Researcher: The target is a DNA-binding protein from Pseudomonadota: MNEKALFAERLKTAMLAAGYEPRPSVLEREFNLRYLGRPLTFQAVRRWLRGDSLPEQDKLQVLADWLGVEPQVLRFGEQAVQKIQENRGRWETALKGEEREVLQAYLSLPVEQRKVVREVILTFAKACSKPPGEETPG

The starting nanobody, numbered sequentially along its chain, is: EVQLVESGGGLVQAGGSLRLSCVASGIEVRLHKLAWYRQPPGNERDWVATIIGDKTAYADSVKGRFTVSRDNAKNTLYLQMNSLEPEDTATYYCWDELSRIWGQGTLVTVSS

Here is the predicted structure of the unmutated complex.
């Protein structure tokens, strides 16, 4: 239910899956072996396990690398990440061959050219819609 | 039997530079998380810099002035200290996170 509590459960599960007891002392030792910055205290890591706080991104990345999981899966859960990936796949599959080819060509362009092409497409799309109050006030 | 032996400390004028060395035995420095700490007179040890692999991090108070590095062939960790200030006066210690071993320390005194 609580975002912090769900993270704590995923962290404990990931620790167990990697062969570590989900205890603050274990988490402190293993995290600080891998973390580049100022070492975290026992209390800081205990708050993660209790569901009282969330790690910042740099610390999330260390946990993910250590435990062999994707940081976004650890942070948000596998189902949330799967839905994003499925929606991207469904979108790409729904396009016809001609539309797919155009989209792929567009995405292969350098960023500057993509900007120009995007503006052209949007300009034509706007120009082809019905102008409000064109010849008859509505 | 892990040993860390610091050297290179001494007296230097403010604005000067000094390079500390930490010669390791019983570990390979390329495989370990190593750090420099310092203990100012009358204060507790405080973190200065860390190296693991090819990545480094620094305390805000030394960022841009100090550089940690290592020489794997000599099994030695270094701390290059530039633009030294009197507040940098401390005993500097080398630390190996995995073995939890400290070196003996080397005194750096920065005079104004």
């Amino acid at each position: 239910m609580n975002e912090k509590a769900l993270f704590a459960e995923r962290l404990k599960t990931a620790m167990l899956a990697a062969g570590y007891e989900p205890r603050p002392s274990v988490l402190e030792r293993e995290f600080n072996l891998r973390y580049l910055g100022r070492p975290l205290t026992f209390q800081a890591v205990r708050r993660w396990l209790r569901g009282d706080s969330l790690p910042e991104q740099d610390k999330l990345q260390v946990l993910a690398d250590w435990l062999g999981v994707e940081p976004q899966v650890l942070r948000f859960g596998e189902q949330a990440v799967q839905k994003i990936q499925e929606n991207r796949g469904r979108w790409e599959t729904a396009l016809k061959g001609e539309e797919r080819e155009v989209l792929q060509a567009y995405l292969s362009l350098p960023v500057e050219q993509r900007k120009v092409v995007r503006e052209v497409i949007l300009t034509f799309a706007k120009a082809c819609s019905k102008p409000p109050g064109e010849e008859t006030p509505g | 039997e892990v040993q860390l032996v610091e050297s290179g400390g001494g007296l230097v004028q403010a604005g000067g530079s000094l390079r500390l060395s930490c010669v390791a035995s019983g570990i390979e420095v390329r495989l370990h998380k190593l750090a420099w700490y310092r203990q100012p007179p009358g204060n507790e040890r405080d973190w200065v810099a860390t190296i693991i692999g090819d990545k480094t991090a620094y305390a805000d108070s030394v960022k841009g002035r100090f550089t940690v590095s290592r020489d794997n062939a000599k099994n030695t960790l270094y701390l290059q200290m530039n633009s030294l200030e009197p507040e940098d006066t401390a005993t500097y210690y080398c630390w190996d996170e995995l073995s939890r071993i400290w070196g003996q320390g080397t005194l750096v005194t920065v005079s104004s």

Modeller: All structures and outcomes here are computed rather than measured, with each effect drawn from comparing how predicted interfaces score.

Researcher: What does changing the binder's Lys55 to Arg, in CDR2, do?

Modeller: The predicted effect is neutral, so the starting design stays. Lys55 rests against the target's Leu36. Arginine keeps the positive charge, but the variant has no reliable pose from which to read contacts.

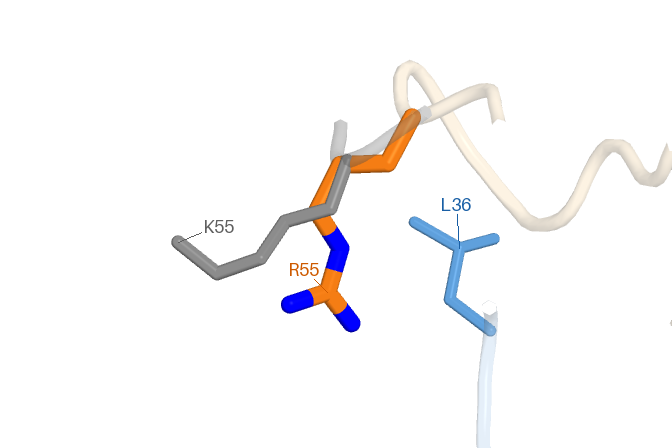
Lys55 to Arg, with the old side chain in gray, the new one in orange and the target's Leu36 in blue. Throughout, dashed lines are the polar contacts of just the one model drawn; the discussion ignores those that don't recur across predictions.

Researcher: And next door, Thr56 to Asp?

Modeller: It is about level by the score and is not kept. Thr56 only grazes the target's Leu36, and aspartate makes no lasting contact, which suggests a peripheral position.

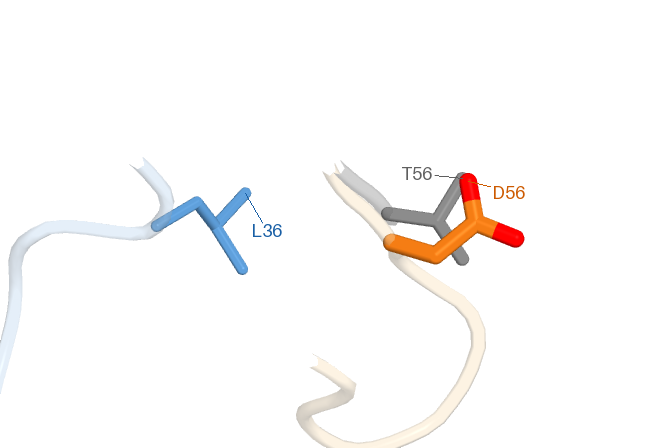
Thr56 to Asp, with the target's Leu36.

Researcher: How does Ala57 to Val, also in CDR2, fare?

Modeller: It is inferior by the score. Alanine's methyl group sits against the target's Leu36, whereas the valine variant cannot be placed with confidence. A branched side chain may be too bulky there.

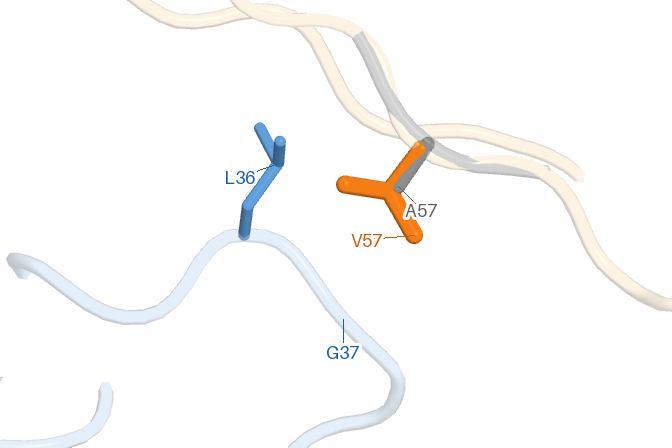
Ala57 to Val, laid onto the earlier design's pose, with the target's Leu36 and Gly37.

Researcher: What about Ile52 to Leu in the same loop?

Modeller: The predicted effect is positive, making this the best design so far. Both residues lean on the target's Leu36, while the binder's Lys33 loses its contact with the target's Leu33. Moving the branch point may improve the hydrophobic fit, but the contacts alone do not explain the gain.

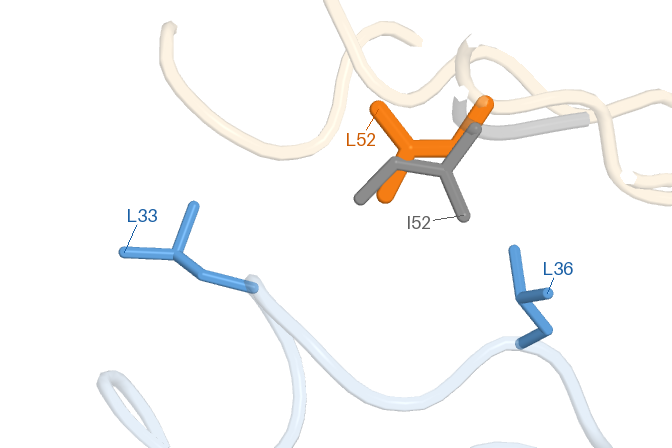
Ile52 to Leu, with the target's Leu33 and Leu36.

Researcher: With Leu52 carried forward, what comes of Thr50 to Lys in CDR2?

Modeller: The result is far inferior by the score. Thr50 nestles against the target's Leu36 and hydrogen-bonds to its backbone. With lysine the pose is uncertain, perhaps because a long, charged chain cannot fit so close to the target's loop.

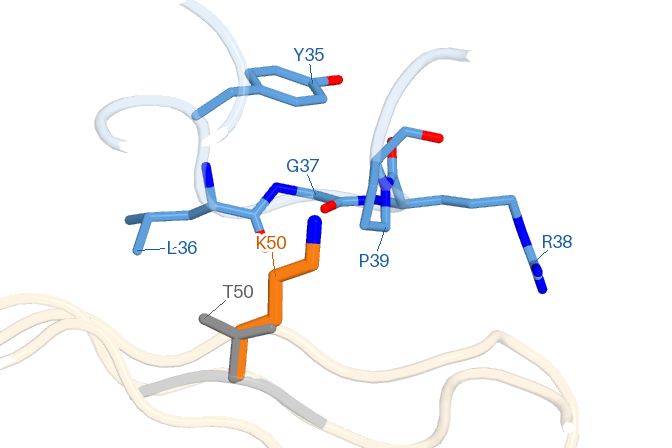
Thr50 to Lys, laid onto the earlier pose, with the target's loop from Tyr35 through Pro39.

Researcher: In CDR3, what does Glu97 to Leu do?

Modeller: It has a large negative predicted effect. Glu97 lies against Asn32 and Leu33 in a target helix, and the leucine variant finds no dependable pose. Despite the target leucine nearby, this spot may need a polar group.

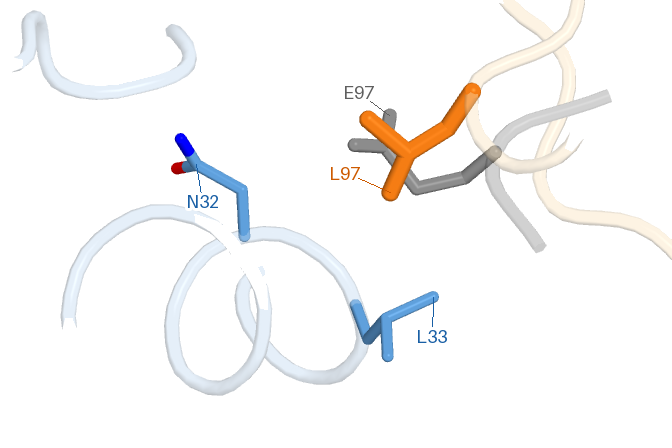
Glu97 to Leu, with the target's Asn32 and Leu33.

Researcher: And Arg100 to Thr, further along CDR3?

Modeller: By the score, it is far inferior. Arg100 sits near the target's Arg29, another positive charge. Removing that pairing might be expected to help, yet the placement becomes unreliable, which the contacts do not explain.

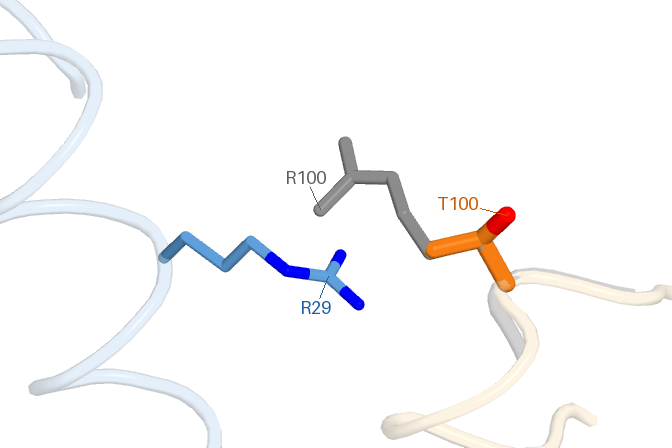
Arg100 to Thr, laid onto the earlier pose, with the target's Arg29.

Researcher: What if the charge is reversed, with Arg100 to Asp?

Modeller: The predicted effect is again strongly negative. Aspartate could in principle pair with the target's Arg29, but no trustworthy pose emerges. Simple charge matching seems a poor guide here.

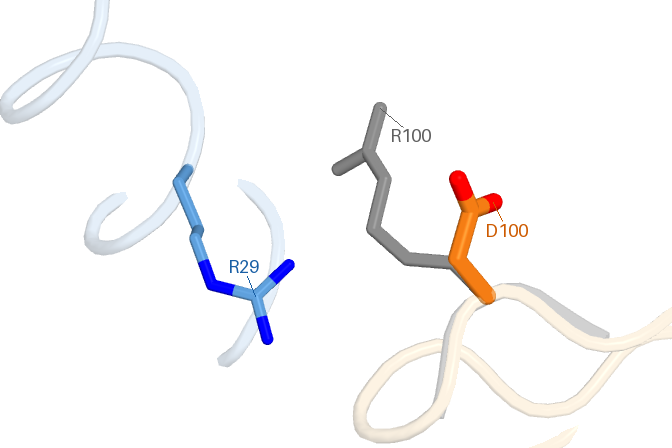
Arg100 to Asp, laid onto the earlier pose, with the target's Arg29.

Researcher: Back in CDR2, how does Gly53 to Asn compare?

Modeller: It is superior by the score and joins Leu52 in the best design so far. Neither glycine nor asparagine touches the target consistently, but the binder's Lys33 regains its contact with the target's Leu33. The benefit may be indirect, since replacing glycine restricts a loop's flexibility.

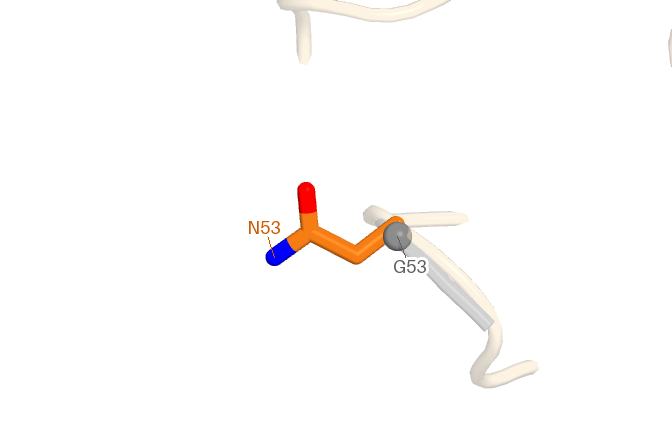
Gly53 to Asn, with no target residue close enough to be drawn.

Researcher: On that design, what does Leu52 to Arg do?

Modeller: Its predicted effect is negative, so leucine stays. Leu52 rests on the target's Leu36, whereas arginine only brushes the target's Leu33, Arg34 and Leu36. A flexible, charged chain is probably a poor replacement for that hydrophobic contact.

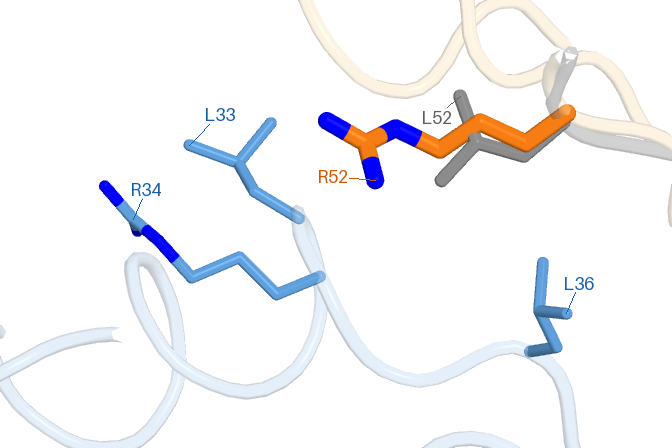
Leu52 to Arg, with the target's Leu33, Arg34 and Leu36.

Researcher: How does the trial of Glu97 to Ala in CDR3 turn out?

Modeller: That variant is far inferior by the score. Glutamate reaches the target's Asn32 and Leu33, while alanine leaves the pose in doubt. Since leucine also fares badly, the loss may involve the carboxylate as well as reach.

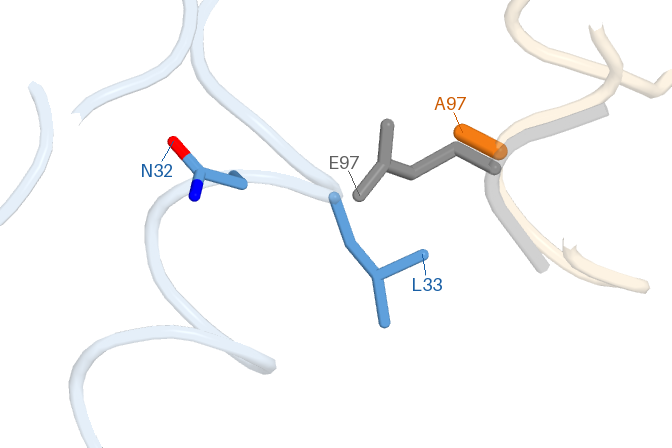
Glu97 to Ala, with the target's Asn32 and Leu33.

Researcher: And the binder's Arg100 to Asn?

Modeller: The predicted effect is large and negative. In the best design so far, Arg100 only skims the target's Arg29, yet with asparagine the complex is poorly defined. Arginine may support the shape of CDR3, though its target contacts offer no explanation.

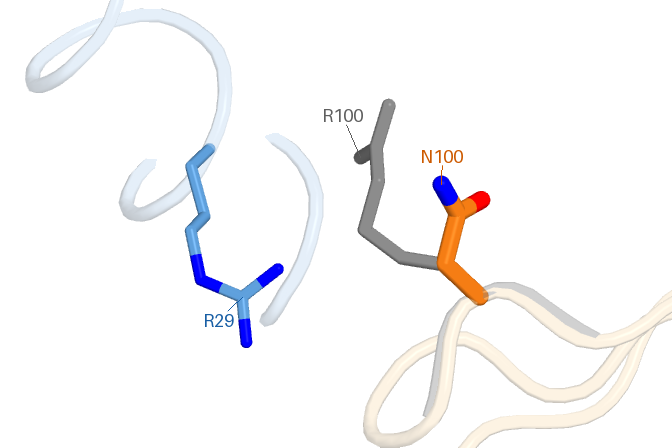
Arg100 to Asn, laid onto the earlier pose, with the target's Arg29.

Researcher: What happens with Thr50 to Tyr in CDR2?

Modeller: It comes out far inferior by the score. Threonine's packing and backbone hydrogen bond at the target's Leu36 give way to an uncertain pose. Tyrosine keeps a hydroxyl but, like lysine, is probably too large.

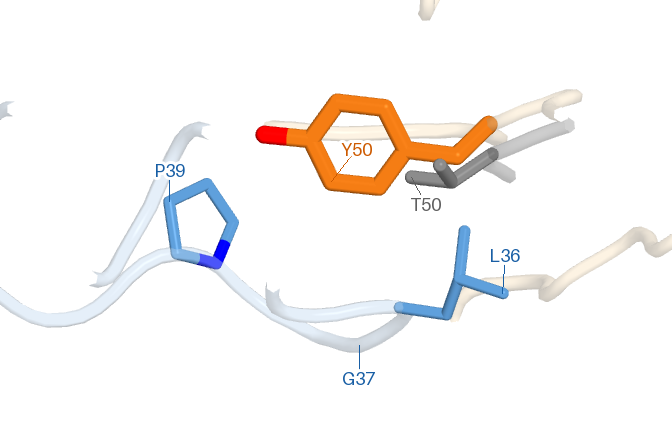
Thr50 to Tyr, with the target's Leu36, Gly37 and Pro39.

Researcher: And Thr50 to Asn?

Modeller: The predicted effect is strongly positive, and this becomes the best design so far. Asn50 still lies against the target's Leu36, but the hydrogen bond moves from that residue's backbone to the backbone of the target's Gly37. The binder's Lys55 also loses its contact with the target's Leu36. A compact amide may reach the backbone with better geometry than threonine, without the bulk of lysine or tyrosine.

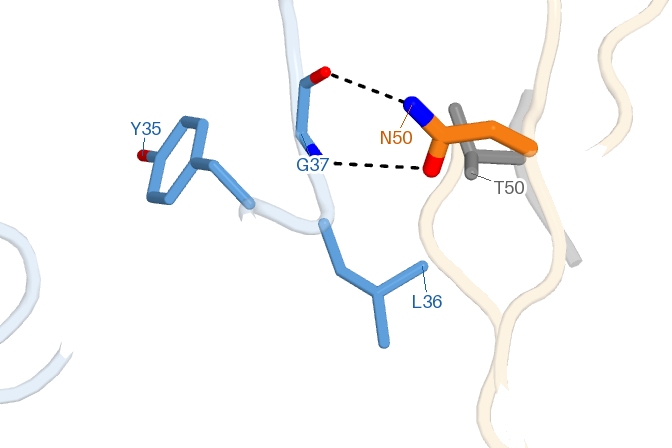
Thr50 to Asn, with the target's Tyr35, Leu36 and Gly37.

Researcher: With Asn50 in place, what does Ala57 to Phe do?

Modeller: The substitution is far inferior by the score. Phenylalanine keeps alanine's contact with the target's Leu36 and adds one with the target's Gly37, so touching more residues is no guarantee of improvement. Together with the valine result, this suggests that the position needs to stay small.

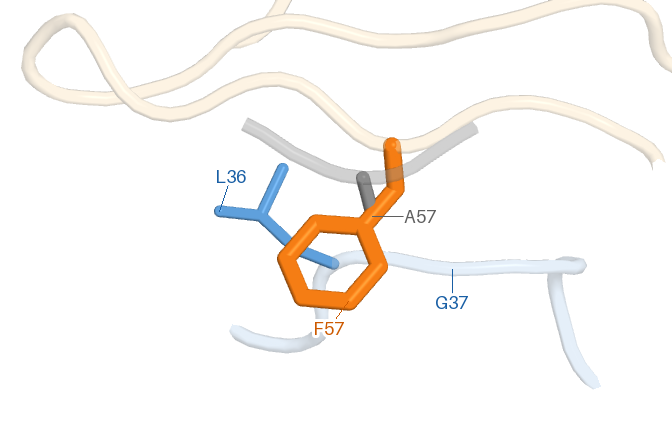
Ala57 to Phe, with the target's Leu36 and Gly37.

Researcher: How about Glu97 to Asp in CDR3?

Modeller: Here the predicted effect is negative. Aspartate keeps the contact with the target's Leu33 but loses the one with its Asn32. The setback is smaller than with leucine or alanine, suggesting that both charge and length matter.

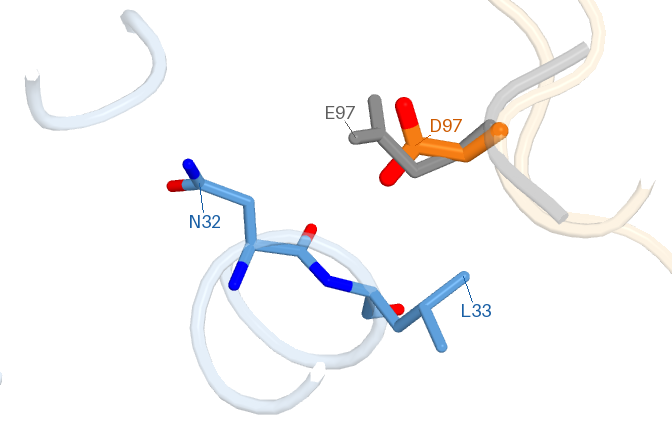
Glu97 to Asp, with the target's Asn32 and Leu33.

Researcher: In CDR1, what does Lys33 to Ile do?

Modeller: By the score, it is far inferior. Lys33 hydrogen-bonds to the target's backbone at Asn32 and Tyr35 and lies along the target's Leu33. Isoleucine meets the target's Leu36 instead, and the binder's Leu52 loses a contact with the target's Arg34. The missing hydrogen bonds are the likely cost, as lysine's ammonium group suits the carbonyls exposed at a helix end.

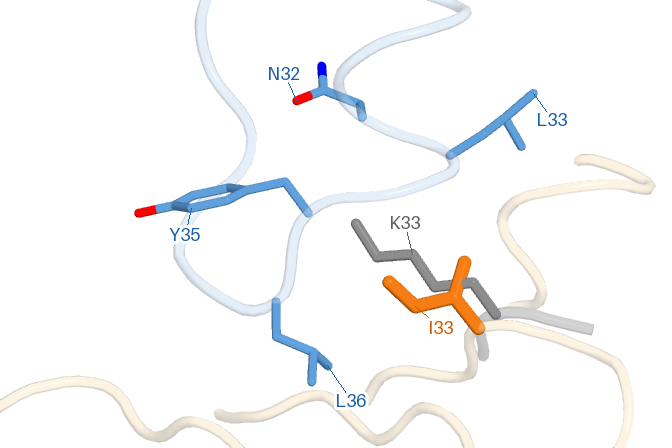
Lys33 to Ile, with the target's Asn32, Leu33, Tyr35 and Leu36.

Researcher: Which design is best overall?

Modeller: The one carrying Ile52 to Leu, Gly53 to Asn and Thr50 to Asn. It is far superior to the start by the score, and its interface is predicted with confidence. Its sequence is: EVQLVESGGGLVQAGGSLRLSCVASGIEVRLHKLAWYRQPPGNERDWVANILNDKTAYADSVKGRFTVSRDNAKNTLYLQMNSLEPEDTATYYCWDELSRIWGQGTLVTVSS

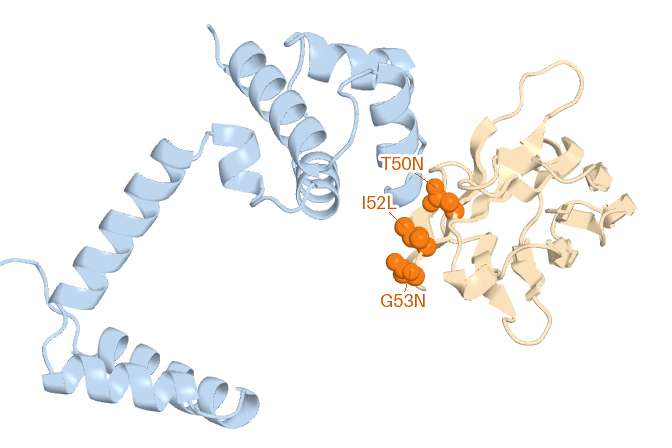
The whole final complex, with the target in pale blue, the binder in pale orange and the side chains that differ from the start as orange spheres.

Researcher: What does this target want from a binder?

Modeller: The predictions favor a close fit around the target's helix end and following loop, from Asn32 through Pro39. CDR2 surrounds the target's Leu36 with a compact hydrogen-bonding residue, Asn50, a hydrophobic one, Leu52, and a small one, Ala57, while Asn53 seems to help indirectly.

At the helix end, they favor the binder's Lys33 as a hydrogen-bond donor and its long, acidic Glu97. The binder's Leu98 also touches the target's Leu33. In the framework, Asp46 forms a salt bridge with the target's Arg38, and Trp47 covers the target's Gly37, Arg38 and Pro39, though no trial tests these three binder residues.

On the binder, the predictions argue against bulk at positions 50 and 57, arginine at 52, swapping Lys33 or Glu97 for a hydrophobic residue, shortening Glu97, and replacing Arg100 merely because it sits near a like charge.